Engineer: The target is a DUF2695 domain-containing protein from Nocardioides, possibly just one domain of it: MSETSVALEAERYLQAVVEAEPQEGECLVCFVTRMVEEHGCDTTYLWARRFRDLRSPTATGLEKRYWERLITCDCLIGHAHRLVQELMVRDVHTDELEPPLHQPSCAGVRRTSTQACANWERVRRA

The starting design is a 64-residue minibinder: NNEYYKKYMEAIQLIMIGKELIKFLKKIIKAYKAGGDKKKIAKRLKFLIKGIEKFIELIEEFLQ

Predicted starting complex, target first:
Amino acid sequence: MSETSVALEAERYLQAVVEAEPQEGECLVCFVTRMVEEHGCDTTYLWARRFRDLRSPTATGLEKRYWERLITCDCLIGHAHRLVQELMVRDVHTDELEPPLHQPSCAGVRRTSTQACANWERVRRA
Amino acid sequence: NNEYYKKYMEAIQLIMIGKELIKFLKKIIKAYKAGGDKKKIAKRLKFLIKGIEKFIELIEEFLQ
Repeated sequence: MSETSVALEAERYLQAVVEAEPQEGECLVCFVTRMVEEHGCDTTYLWARRFRDLRSPTATGLEKRYWERLITCDCLIGHAHRLVQELMVRDVHTDELEPPLHQPSCAGVRRTSTQACANWERVRRA
Repeated sequence: NNEYYKKYMEAIQLIMIGKELIKFLKKIIKAYKAGGDKKKIAKRLKFLIKGIEKFIELIEEFLQ
């Protein structure tokens, strides 16, 4: 009984560690959004840096490019994008398109890409 | 001019950060009321506190 409980806890820990890294083919925006949803944002680029370090280590200008757009942390990376209209759901009461309850699976990107997958479009700036 | 526009956009970004911090706090409270894992809740709260401290630094810098 105690061995079964220990094995279950170890399995849950291992799953949590695997989920805290970018999944195969997962884009930067999907990863950062998923991490912010699960863990929050510490108002730095913590999750974006983790993505960069693991998937595209030569993209050393990533944070600078975001900073120059006034996207200064992980949660703002998420807000700089929105799901394409095809992935939105229609609210039957308001007849307005809204994001789905759960984030769609990533559409996939090349391993070293720092671009958003096809699920996302940039939010237009004024 | 360009300087005023940048200051306005910085204010908007700070508001968005603040809203995200509040949203995550509400998630932590919801998990606590639902009887969630107290160690996980404490870890998330500690992470949120770091984010709030950094946010306050950003606000102070903005107000200079």

Where do they meet?

Analyst: The binder's first helix lies against target Leu70, Cys73, Leu76 and His79, and both its helices meet the stretch from target Glu37 to Thr43. Every structure and verdict on binding here is computed, with no experimental measurement behind it.

Engineer: Each step edits the running best, which changes only when a variant beats it. What does F24L/F55L do?

Analyst: It scores far below the start, with no reliable pose. In the starting design, binder Phe24 rests on target His39 and Gly40, while binder Phe55 grazes target Thr43. Both substitutions replace a flat ring with less bulk, and either could be responsible.

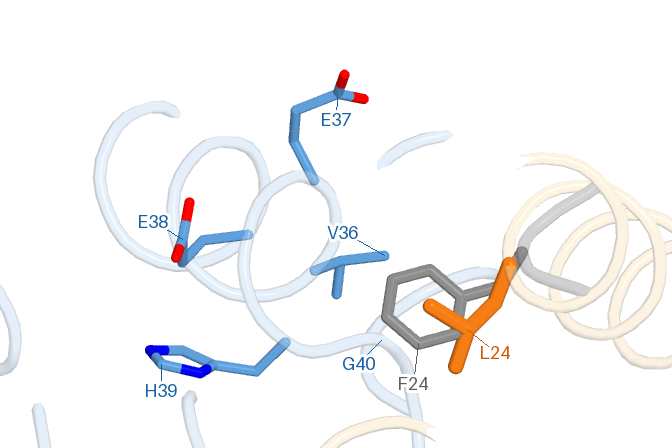
F24L overlaid on the earlier pose near target His39 and Gly40, with the old side chain gray, the new one orange and target residues blue. Dashes in these pictures mark polar contacts in a single prediction; the discussion ignores those that don't recur across predictions.

Engineer: And Y5F/R44P?

Analyst: Far below the start, and the complex is uncertain. Binder Tyr5 hydrogen-bonds to the backbone of target Ala126, and binder Arg44 holds target Glu38 by a salt bridge and a backbone hydrogen bond. Phenylalanine lacks the hydroxyl, while proline removes the charge and may disrupt the second helix.

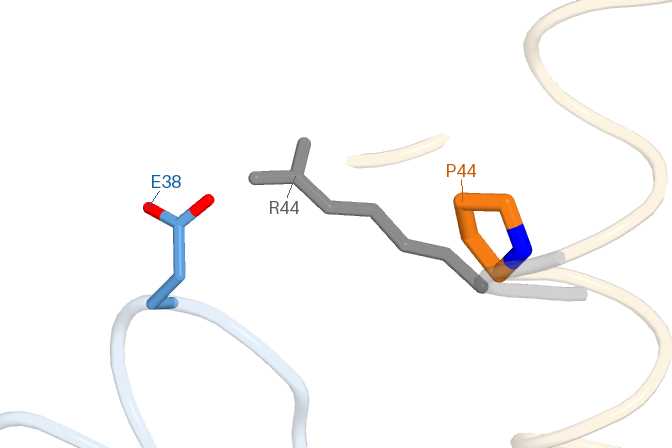
R44P overlaid on the earlier pose beside target Glu38.

Engineer: How does I17V/F55R fare?

Analyst: It also scores far below, without a dependable placement. Binder Ile17 nestles against target Thr43, Cys73 and Leu76. Valine may underfill that space, or arginine may fit poorly where the binder's nonpolar Phe55 sits.

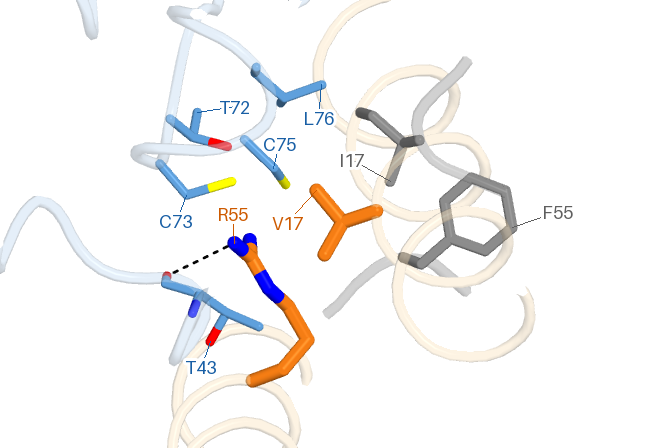
I17V/F55R with target Thr43, Cys73 and Leu76.

Engineer: What about M9Q/K43T?

Analyst: That scores above the start and becomes the running best. Binder Gln9 settles on target Leu70, which methionine only brushes. Binder Lys43 has no lasting contact, but threonine there meets target Tyr13 and Leu14, and binder Lys54 gains target Thr44. A shorter residue 43 may let the helix approach more closely, though the two substitutions share the credit.

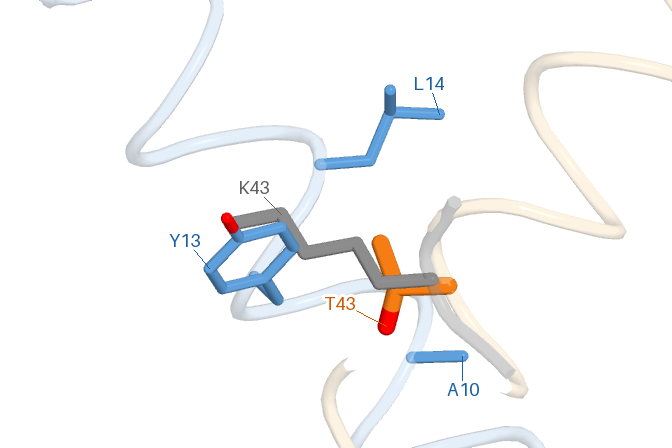
K43T with target Ala10, Tyr13 and Leu14, the old binder overlaid on the new pose.

Engineer: What happens with E10N/F47K?

Analyst: It falls far below the running best, and no convincing pose emerges. Binder Glu10 leans on target Leu70, while binder Phe47 spans target His39 through Asp42, plus Leu46 and Trp47. A flexible, charged lysine seems a poor replacement for that ring, but E10N may contribute.

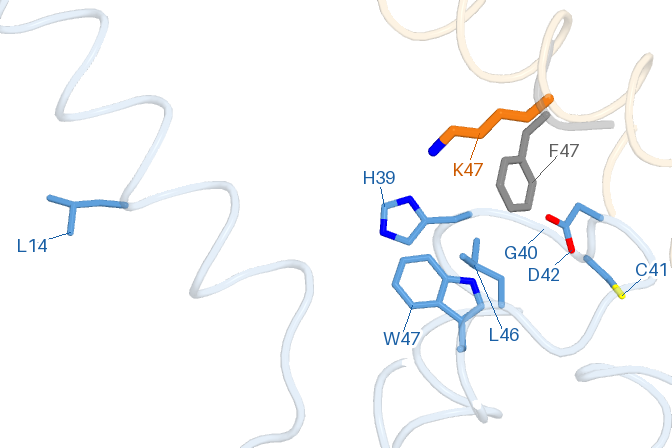
F47K with target His39, Leu46 and Trp47.

Engineer: And K46R/G51H?

Analyst: Far below, with the binder's position unresolved. Binder Lys46 only skims target Ala10, whereas the backbone of binder Gly51 hydrogen-bonds to target Thr43. So close an approach may leave no room for histidine, although this pair cannot prove it.

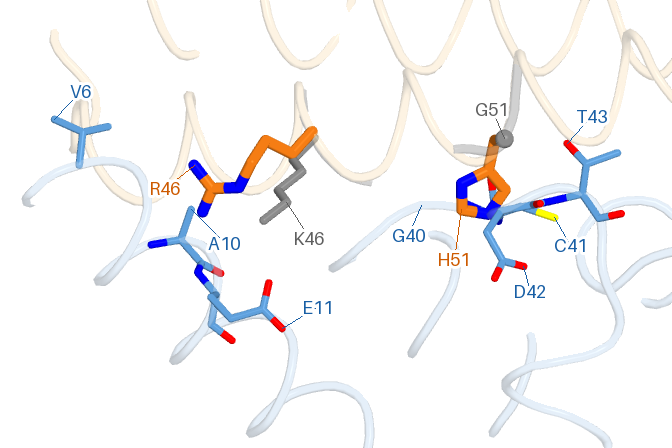
K46R/G51H overlaid on the earlier pose near target Ala10, Asp42 and Thr43.

Engineer: What does K27R do alone?

Analyst: It scores below the running best. Arginine keeps the lysine's salt bridge and backbone hydrogen bond to target Glu37, and adds packing there. However, binder Lys40 and Arg44 lose their salt bridges to target Glu38, and binder Phe47 loses target Trp47. The larger group may shift the fit at its neighbours' expense.

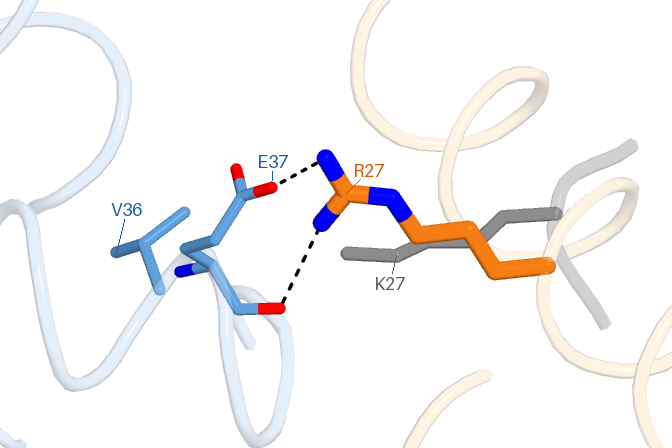
K27R beside target Val36 and Glu37.

Engineer: How about M16F?

Analyst: The variant scores far below, and its docking is unreliable. Binder Met16 lies against target Leu76 and His79. Phenylalanine is hydrophobic too, so its broad, rigid shape is the likelier problem.

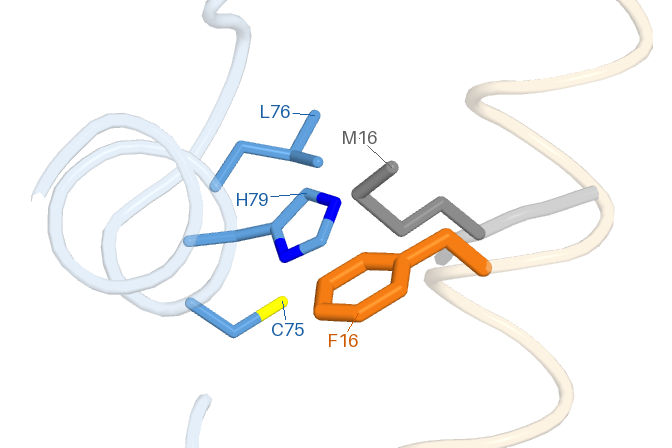
M16F with target Cys75, Leu76 and His79.

Engineer: And G51N?

Analyst: Far below, again without a trustworthy complex. This time the change at binder Gly51 stands alone. Together with the histidine result, it suggests that a side chain obstructs the backbone's approach to target Thr43.

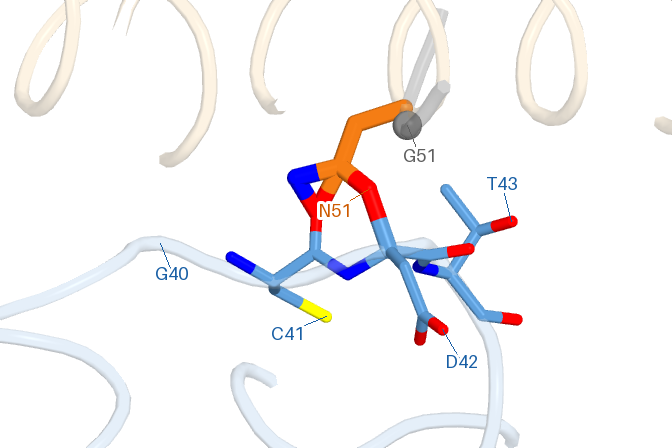
G51N beside target Gly40 through Thr43.

Engineer: What comes of E20K/L58M?

Analyst: It scores far below and yields no clear arrangement. Binder Glu20 touches target Cys75 and hydrogen-bonds to His79, an interaction that reversing the charge could spoil. Binder Leu58 only brushes target Thr43, Trp67 and Thr72, but its replacement cannot be cleared.

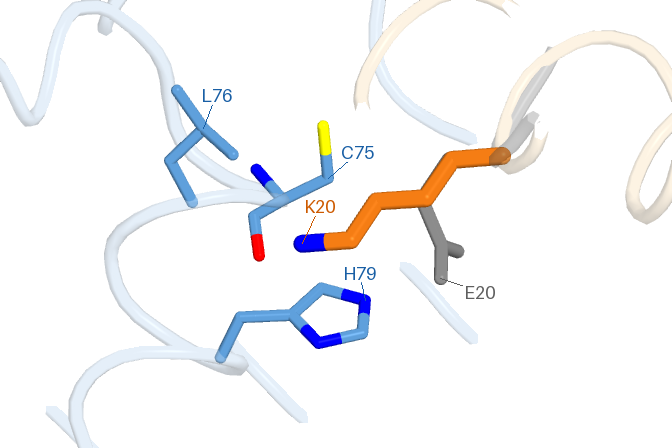
E20K overlaid on the earlier pose near target Cys75 and His79.

Engineer: And K40R/L58Y?

Analyst: That lands far below, with the pose in doubt. Arginine could in principle keep binder Lys40's salt bridge to target Glu38, while tyrosine may crowd the space near target Trp67. The contacts don't settle the cause.

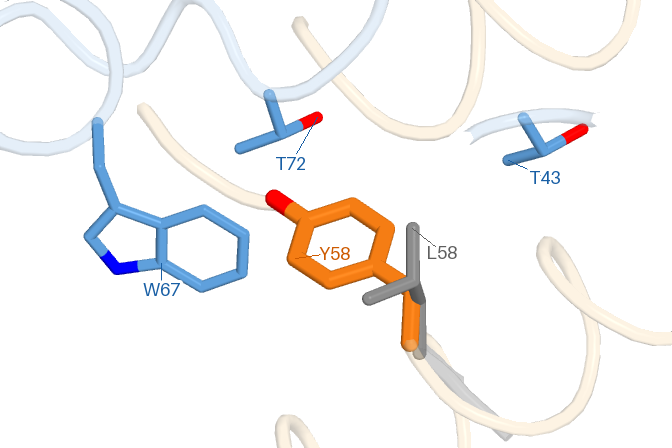
L58Y overlaid on the earlier pose near target Thr43, Trp67 and Thr72.

Engineer: What does K54N do?

Analyst: It scores far above the running best and takes its place. Binder Asn54 keeps the lysine's packing on target Thr43 and Thr44 and adds a hydrogen bond to the backbone of target Asp42. The short amide seems well sized for this loop. Elsewhere, the binder's own Thr43 gains a hydrogen bond to the backbone of target Ala10, and binder Leu58 settles against target Trp67.

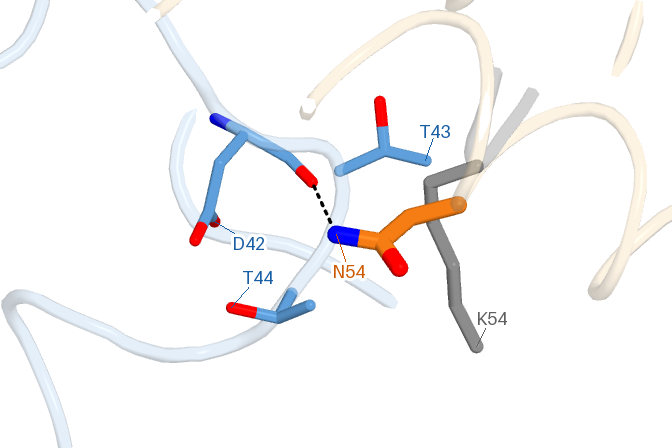
K54N with target Asp42, Thr43 and Thr44.

Engineer: How does M16I/T43A compare?

Analyst: It scores above, so both substitutions carry forward. Binder Ile16 retains target Leu76 and His79. Binder Ala43 gives up the threonine's hydrogen bond and its contact with target Leu14, resting instead on Ala10 and Tyr13. Binder Lys40 also loses its salt bridge to target Glu38. These contacts don't explain the gain, though alanine's preference for helices might help.

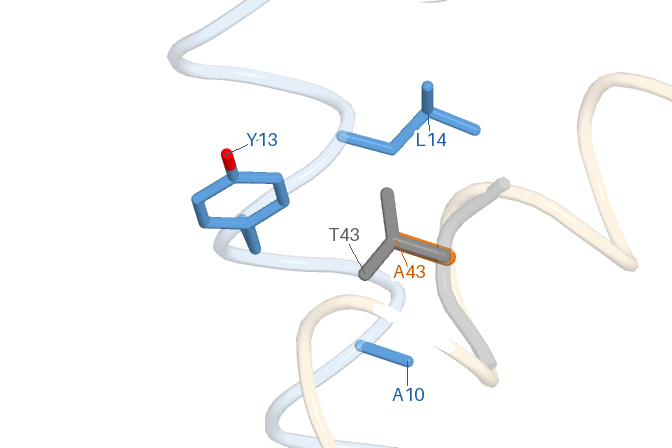
T43A with target Ala10, Tyr13 and Leu14.

Engineer: And K50Y/L58F?

Analyst: Far below the running best. Binder Tyr50, like the lysine, scarcely reaches target Asp42, and it grazes Leu14. Binder Phe58 keeps target Trp67 and Thr72 and adds Thr43, but binder Asn54 loses target Thr44 and binder Phe55 loses target Thr43. The ring may displace its neighbours, though residue 58 never changes alone.

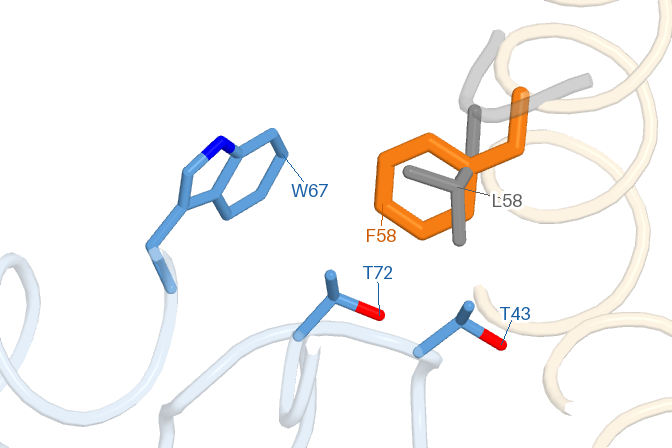
L58F with target Thr43, Trp67 and Thr72.

Engineer: What about E10L/F47Y?

Analyst: It scores below. Binder Tyr47 keeps all the phenylalanine's partners, while binder Leu10 loosens the contact with target Leu70 and binder Phe24 loses target Glu38. Binder Gln13 and Phe62 gain contacts with target Leu70, and binder Lys23 forms a salt bridge to target Glu37, so the contacts leave the drop unexplained.

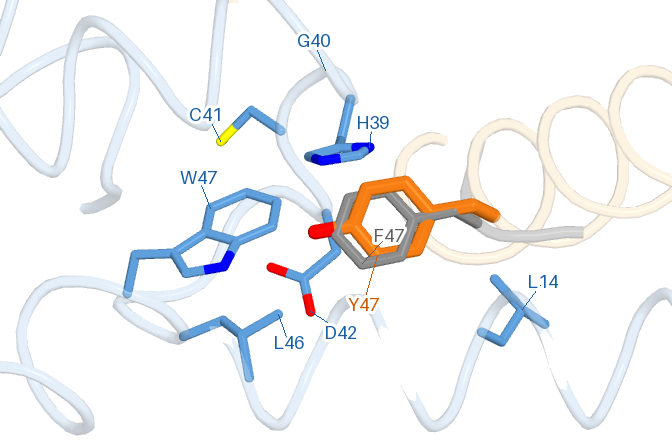
F47Y with target Leu14, His39, Leu46 and Trp47.

Engineer: And F24L/F62D?

Analyst: This pair scores below the running best. Binder Leu24 keeps only target Gly40, losing Glu38 and His39, and binder Asp62 loses the ring's faint contact with target Trp67 and Thr72. A salt bridge from binder Lys23 to target Glu37 doesn't compensate. Both variants carrying F24L decline, which suggests the ring matters without isolating it.

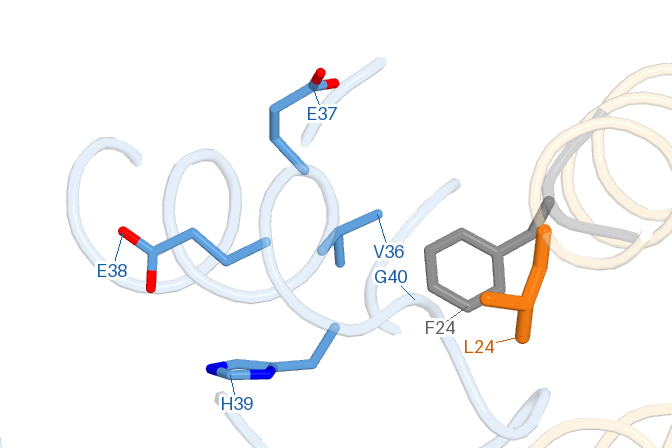
F24L with target Glu38, His39 and Gly40.

Engineer: How does K39W/A43V do?

Analyst: It scores below. Binder Trp39 adds target Ala10 to the lysine's Glu9 and Tyr13, and binder Val43 trades target Ala10 for Leu14. Binder Lys40 regains its salt bridge to target Glu38, but binder Lys46 loses its own to target Glu11, and binder Phe47 loses target Leu14. Extra bulk may hold the two helices apart here.

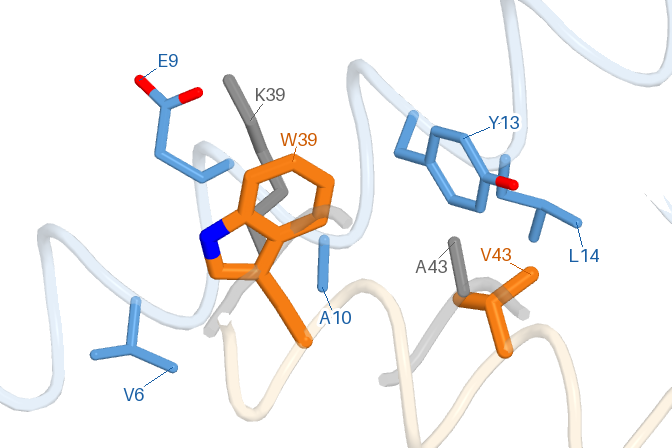
K39W/A43V with target Glu9, Ala10, Tyr13 and Leu14.

Engineer: Which design is best overall?

Analyst: The one carrying M9Q/M16I/K43A/K54N. It scores far above the start, with a confidently predicted interface: NNEYYKKYQEAIQLIIIGKELIKFLKKIIKAYKAGGDKKKIAARLKFLIKGIENFIELIEEFLQ

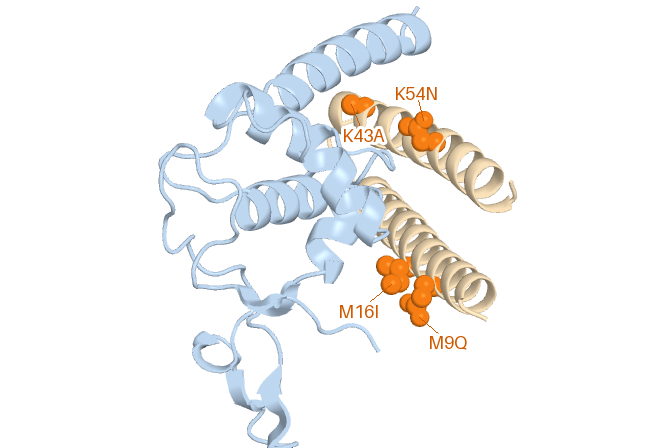
The final complex, target pale blue and binder pale orange, with side chains that differ from the start as orange spheres.

Engineer: What does this target want from a binder?

Analyst: The predictions favor a close fit along the target loop from Gly40 to Thr44. On the binder, that means Phe47 spreading over the loop, Gly51 letting the backbone approach, and Asn54 hydrogen-bonding to the backbone of target Asp42. A small binder residue 43 appears to suit target Ala10 and Tyr13.

On the binder's first helix, they favor aliphatic residues at 16 and 17 against target Leu76, Glu20 at target His79, Phe24 over target His39 and Lys27 at target Glu37. On the second, Arg44 meets target Glu38 and Leu58 meets target Trp67. Many of these preferences rest on paired substitutions and remain tentative.

The clearest things to avoid are asparagine in place of Gly51, phenylalanine at 16 and arginine at 27. Rings at 58 and added bulk at 39 and 43 are also suspect, since a larger side chain can gain local contacts while its neighbours lose theirs.